The binder covered a mostly helical patch on NADH dehydrogenase subunit E from Acidobacteriota, along with adjoining loops and strands. That surface mixed aromatic and aliphatic side chains with a few charged ones.

Target: MPTFADVLTPEFDRQADAIIARYPQKRSAILPLLHLVQNACNYVPEDGMRFIAKKLGLNMNDVYETLTFYSMLFTEPIGTYHIQLCRTISCYLCGAPQIREHLEKRLGIRPGQKTPDGRFRLSEVECIGACSAAPAMQINFDFHEHLTPEKVDAILDALP

Starting design, a 64-residue minibinder: GHHSRRGRLMALLEEHIELLSNKPEEYVDEFEVRIMFGMSKAEFARLSVEERRRRLFRYYGRPR

Predicted structure:
């Protein structure tokens, strides 16, 4: 995992400024800036938070309250594969709890936890209900739909 | 207070989603769309407003 010091190149700095420039109020850029840092570092480290605070004219507490409010932002390394299982009512009725139990057994962890080797993190997430693809999960940025326990195993077995 | 802070954070989310869903050509980062949604900016812009809002909420707007 690169440190934020390694990530903070002139190009990264320019990307941050470009994001800020899109918004009528610069503080509105806090959410995409948090994701810019997290995408580069796998989480938002303290020096990444200080960078954002300085860019936006905010104190660290403002940045931290935003960071900890959203379930998709992390203060510790996410892991290699972040599995996000949908738990909306439509997914629940189509078998998401069975998929969750299967993932828990397969990975030896519960939602909110990361495997000891750091390879997998499991989360349950809400989505807005037009989910004809239930049960569904996301691994990093790849979507997997109409899940069965067997399909979950095939997906996980194919990961590098 | 805490309710004031929560209200500000929800307003921030709503502003972010509104701008990016209604004016994707102006406000959407090509990097963000390719990395987080698996599509080009042009493909994202061709989605309906409702679909853009759903995708943005899934990635940015999930309160802990």
């Amino acid at each position: 995992m690169p440190t934020f010091a390694d990530v903070l190149t002139p190009e990264f700095d320019r990307q941050a400024d470009a994001i800020i420039a899109r918004y009528p109020q610069k503080r509105s850029a806090i959410l995409p800036l948090l994701h810019l840092v997290q995408n580069a570092c796998n989480y938002v480290p303290e020096d990444g938070m200080r960078f954002i605070a300085k860019k936006l004219g905010l104190n660290m507490n403002d940045v931290y309250e935003t960071l900890t409010f959203y379930s998709m932002l992390f203060t510790e390394p996410i892991g290699t594969y972040h599995i996000q299982l949908c738990r909306t009512i439509s997914c629940y009725l189509c078998g998401a709890p069975q998929i969750r139990e299967h993932l828990e057994k397969r990975l030896g962890i519960r939602p909110g936890q990361k495997t000891p080797d750091g390879r997998f993190r499991l989360s349950e997430v809400e989505c807005i209900g037009a989910c004809s693809a239930a049960p569904a999960m996301q691994i990093n940025f790849d979507f997997h739909e109409h899940l069965t326990p067997e399909k979950v195993d095939a997906i996980l077995d194919a990961l590098p | 207070g805490h309710h004031s802070r929560r209200g500000r954070l929800m307003a921030l989310l709503e502003e972010h989603i509104e701008l990016l869903s209604n004016k994707p050509e102006e406000y959407v980062d090509e990097f963000e769309v390719r990395i987080m949604f698996g599509m080009s900016k042009a493909e994202f812009a061709r989605l309906s407003v409702e679909e853009r809002r759903r995708r943005l909420f899934r990635y940015y707007g999930r309160p802990r």

All structures and binding outcomes here were computed, not measured. Residues belong to the binder unless marked as the target's.

Predicted affinity following Y27T turned out about unchanged. The loop tyrosine had rested against target R22, which the shorter threonine hardly reached, so that packing seemed dispensable at this stage. The starting design stayed as the working design.

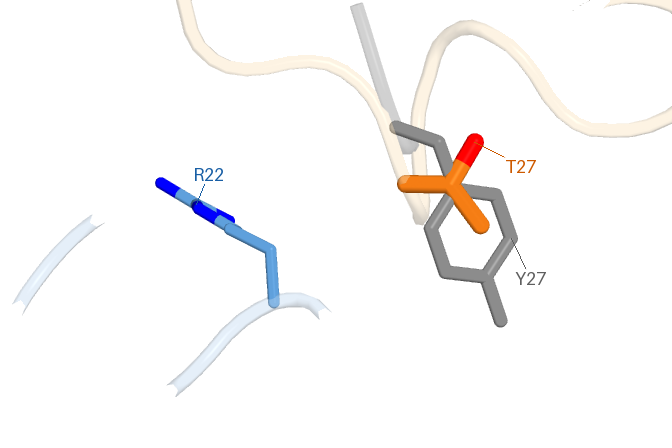
Y27T beside target R22, with the old side chain gray, the new one orange and target residues blue. Here and below, any dashes link polar atoms that lie close in one sampled model; the description keeps to bonds found in a majority of the models.

The variant combining R8F, I35S and R54M had modelled binding on par with the working design and was not kept. In helix 1, position 8 traded a salt bridge to target E65 for packing on target R27. In helix 2, serine gave up the isoleucine's contact with target F141, while position 54 in helix 4 lost only a faint touch. Gains and losses may have cancelled.

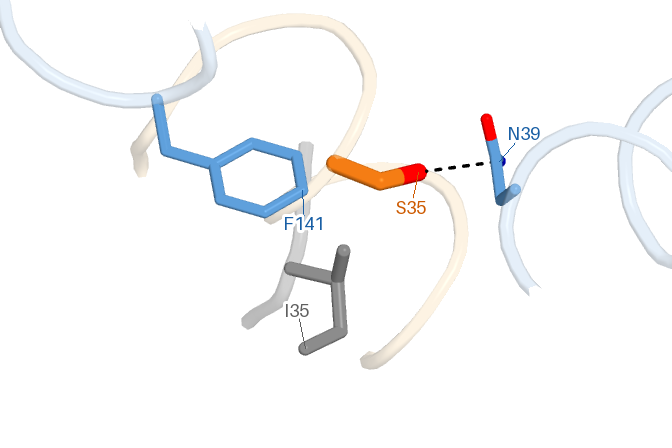
I35S with target N39 and F141.

Together, Y27F, I35F and Y60F left predicted affinity about where it was. F27 still lay against target R22, and the larger F35 reached target N39 as well as F141. In helix 4, F60 held on to target H35 but lost target L31. None was carried forward.

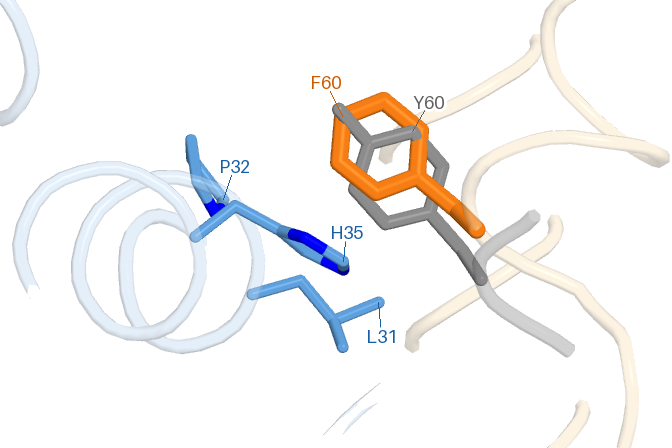
Y60F with target L31, P32 and H35.

Computed against the working design, M36Y was flat for binding. The helix 2 methionine had packed on target F141, whereas the more rigid tyrosine only grazed target H35. Methionine stayed.

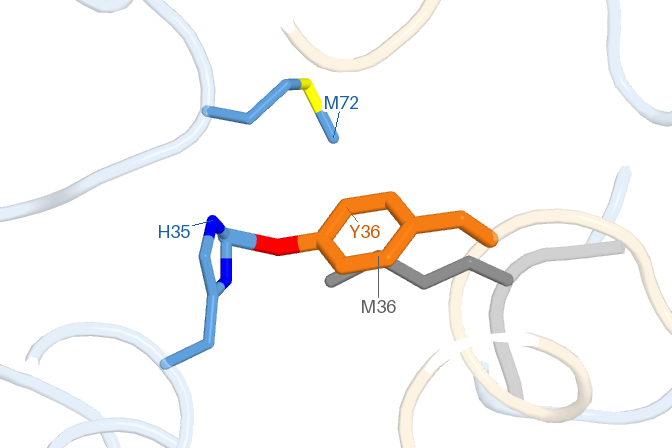
M36Y with target H35 and M72, the old binder overlaid on the new pose.

With the working design as the baseline, R5K held predicted affinity level and was set aside. In helix 1, lysine still lay against target E65 but lacked the arginine's salt bridge. A long, positive side chain near that acid may have been enough.

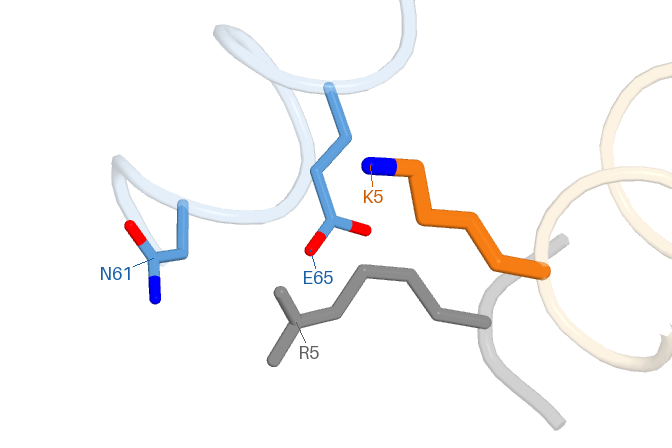
R5K with target N61 and E65.

Predicted affinity following R8S, L12A and R62N came out lower, though the complex could not be modelled reliably. R8 had paired with target E65, and L12 had packed on target I30. In the C-terminal tail, R62 had hydrogen-bonded to target S71 and Q84 and leaned on target V125. Shortening all three plausibly removed too much, but none could be singled out.

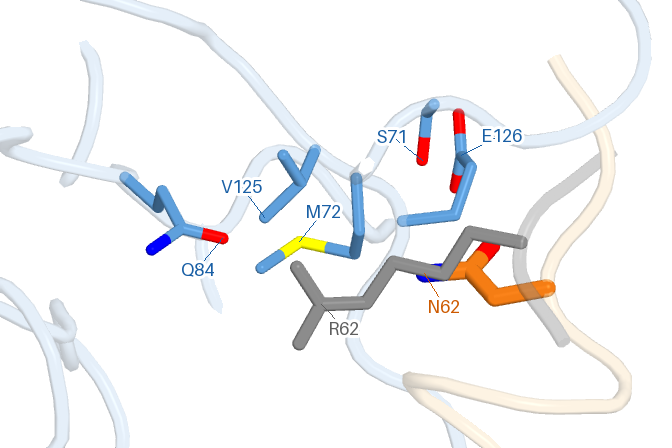
R62N with target S71, M72, Q84, V125 and E126.

For the variant with L20M, I35L and R58Q, modelled binding was stronger, and it became the working design. M20 in helix 1 lost the leucine's contact with target Y23, and L35 only brushed target F141. Q58 in helix 4 left target F143 for a light touch on target C127 and G129. H16 did gain a hydrogen bond to the backbone of target S28, but these mostly thinner contacts did not explain the gain or show which replacement earned it.

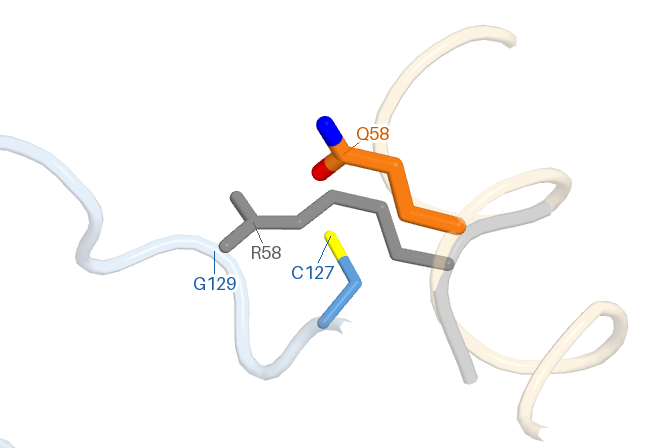
R58Q with target C127 and G129, the old binder overlaid on the new pose.

E26W lowered this binder's predicted affinity. The loop glutamate had only skimmed target R22, and tryptophan packed against it. Losing a negative charge near that arginine may have cost more than the ring returned.

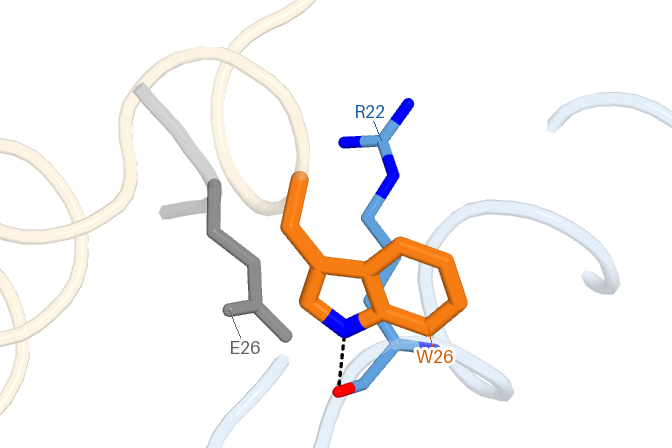
E26W with target R22.

Computed against the working design, Y59F was negative for binding. The helix 4 tyrosine had lightly touched target H35 and M72, while phenylalanine settled against the histidine. The packing did not account for the drop, leaving the missing hydroxyl as the likely cause.

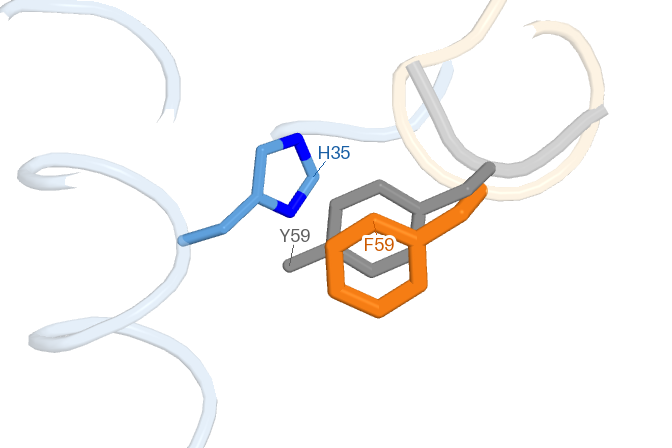
Y59F with target H35, the old binder overlaid on the new pose.

Relative to the working design, D29E raised predicted affinity and was carried forward. This loop position kept its salt bridge to target R22 and now also packed on target I19. The extra methylene presumably supplied nonpolar contact without sacrificing the charge pair. Elsewhere, Y59 gained a hydrogen bond to target H35, while R64 lost some of its bonds to the target backbone.

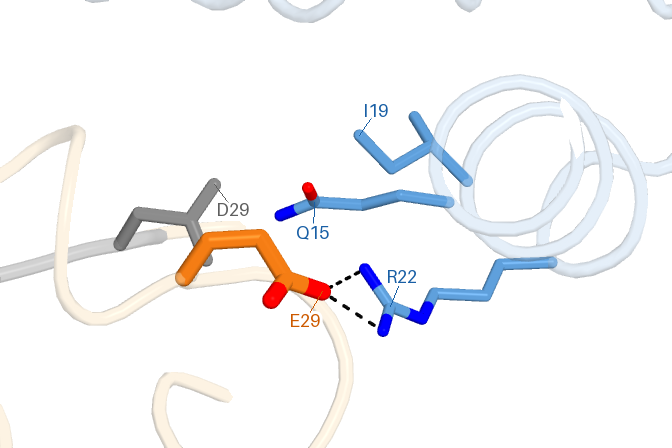
D29E with target Q15, I19 and R22.

Predicted affinity following E26D was essentially unchanged, so glutamate stayed. A backbone hydrogen bond from this position to target R22 faded to a slight touch, but the negative charge remained. Alongside the tryptophan result, that suggested charge mattered more than reach here.

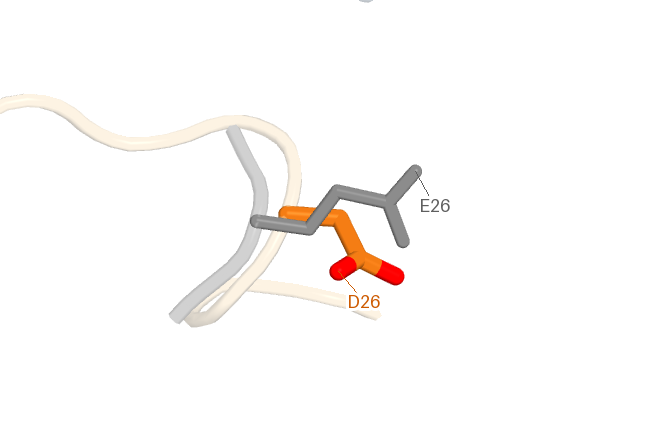
E26D, with no target residue close enough to be drawn.

The L19Y variant was modelled to bind more strongly and became the working design. Leucine in helix 1 had packed on target Y23, and tyrosine extended that contact to target P24. Aromatic rings sit well against proline, which probably helped. Farther away, R34 picked up target F141, L35 made a backbone hydrogen bond to target Q138, and Q58 packed on target C127, although packing on target H35 thinned.

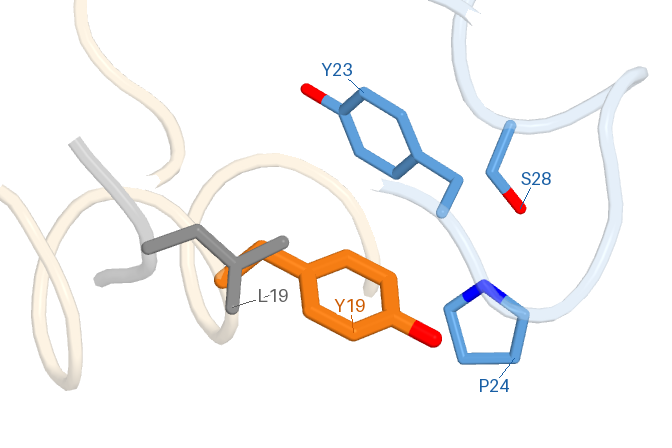
L19Y with target Y23, P24 and S28.

M36L sharply lowered predicted affinity. Methionine by now only grazed target H35, I128 and F143, and leucine was equally marginal against target N39 and F141. However, the binder shifted, pulling Y19 off target P24 and F31 off target H35. Since tyrosine had been tolerated earlier, the trouble may have been leucine's particular shape in this later pose.

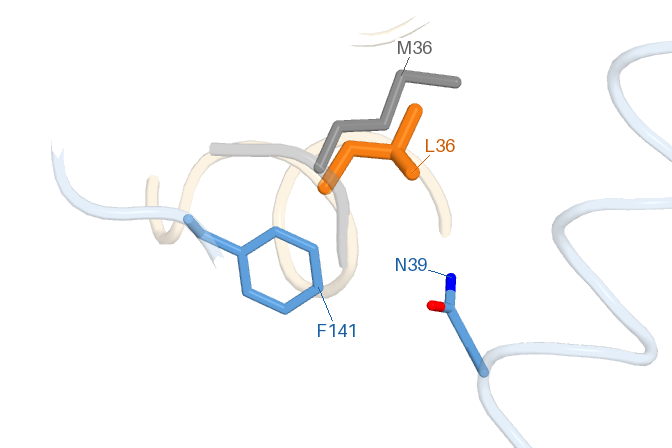
M36L with target N39 and F141, the old binder overlaid on the new pose.

Computed against the working design, R5M was unfavorable for binding. Methionine lay against target E65 as arginine had, but the pose moved, and L12, E15 and Y19 lost their contacts with target I30, S28 and Y23, respectively. Given the neutral result with lysine, positive charge probably helped position helix 1.

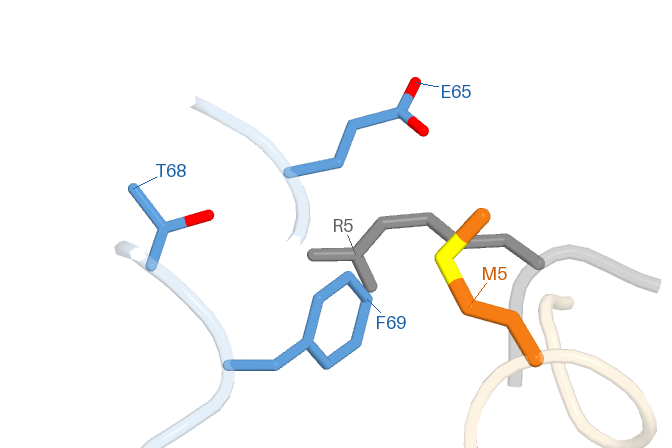
R5M with target E65, T68 and F69.

From the same baseline, E29T cut predicted affinity steeply. Short, uncharged threonine lost both the packing on target I19 and the salt bridge to target R22. E32 paired with that arginine instead, evidently without compensating. This fit the order seen here, with glutamate ahead of aspartate and the neutral residue faring poorly.

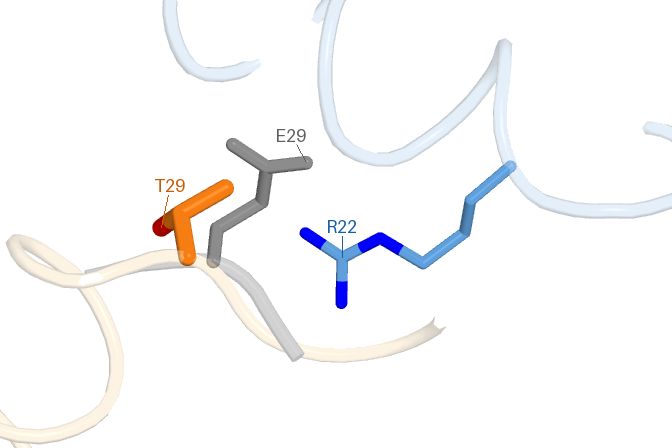
E29T with target R22, the old binder overlaid on the new pose.

Predicted affinity following Y27F, this time on its own, was lower. Phenylalanine still packed on target R22 and Y23 and bonded to that arginine through its own backbone, but it lost the tyrosine's hydrogen bond to the target backbone. Contacts from L35 and Q58 slipped too. The starting design had lacked that tyrosine bond, which may be why it tolerated replacements here.

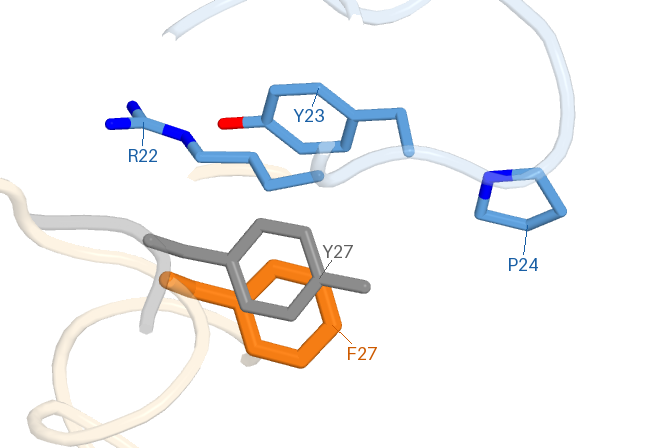
Y27F with target R22, Y23 and P24.

The R34Y variant had far weaker modelled binding than the working design. The helix 2 arginine had lain against target F141, while tyrosine found no lasting contact, and neighboring L35 lost its bond to target Q138. A long, flexible cation may have suited that aromatic ring better than a stiff second ring did.

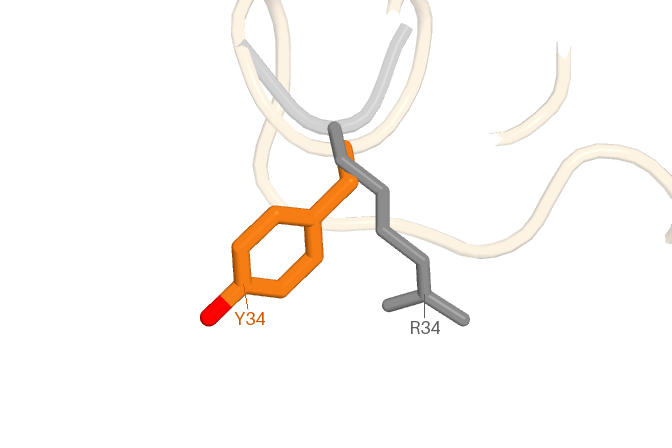
R34Y, the old binder overlaid on the new pose, with no target residue close enough to be drawn.

Combining E26V, E29S and Q58R greatly reduced predicted affinity. Both loop acids near target R22 were gone, along with the salt bridge from position 29 and its packing on target I19. R58 left target C127 for target F143 and Q138, and the binder shifted. The threonine result made position 29 a likely contributor, though the effects could not be separated.

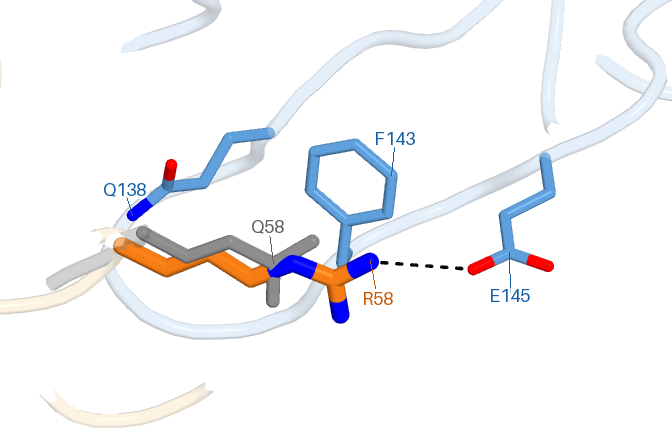
Q58R with target Q138, F143 and E145, the old binder overlaid on the new pose.

Computed against the working design, R5Q, L9I and R64L together were strongly negative for binding. Neutral Q5 scarcely met target E65. Beta-branched I9 still packed on target F69 but lost target T66 and the backbone hydrogen bond to target Y70. At the C-terminus, L64 kept contact with target S71 but could not reproduce the arginine's bond to the backbone of target Y70. Any of these losses could have contributed.

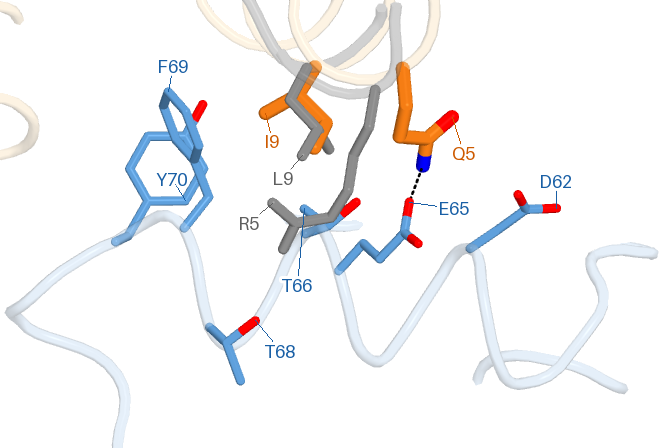
L9I and R5Q with target D62, E65, T66, T68, F69 and Y70.

The best design overall carried L19Y, L20M, D29E, I35L and R58Q. It was predicted to bind far better than the start, with a confidently modelled interface.

Final design: GHHSRRGRLMALLEEHIEYMSNKPEEYVEEFEVRLMFGMSKAEFARLSVEERRRRLFQYYGRPR

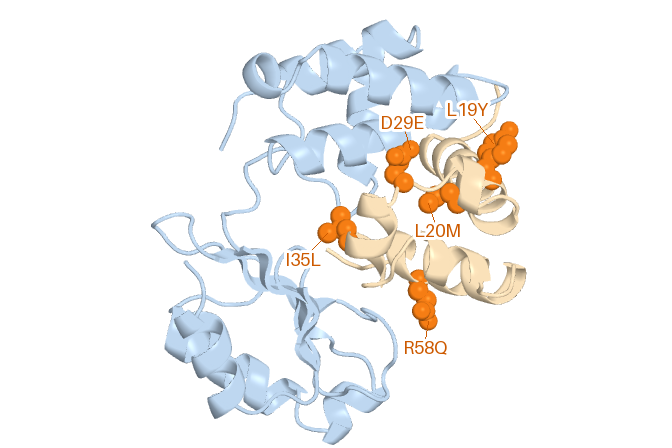
The final complex, with the target pale blue, the binder pale orange and side chains that differ from the start as orange spheres.

The predictions favored a binder that gripped the target's I19 to P24 stretch closely. That meant glutamate at binder position 29 to span target I19 and R22, tyrosine at 19 against target Y23 and P24, tyrosine at 27 to bond to the backbone of target R22, and an acid at 26. Elsewhere they favored a positive side chain at 5 near target E65, arginine at 34 against target F141, methionine at 36, and tyrosine at 59 beside target H35.

L9 against target T66 and F69, L12 against target I30, and the tail arginines R62 and R64 around target S71 also carried the modelled interface, though they were only ever replaced in groups. The changes to avoid were short neutral residues at 29, loss of charge at 5 or 26, leucine at 36, tyrosine at 34, and removal of the hydroxyls at 27 and 59. Added packing alone, as with tryptophan at 26 or phenylalanine at 59, did not buy predicted affinity.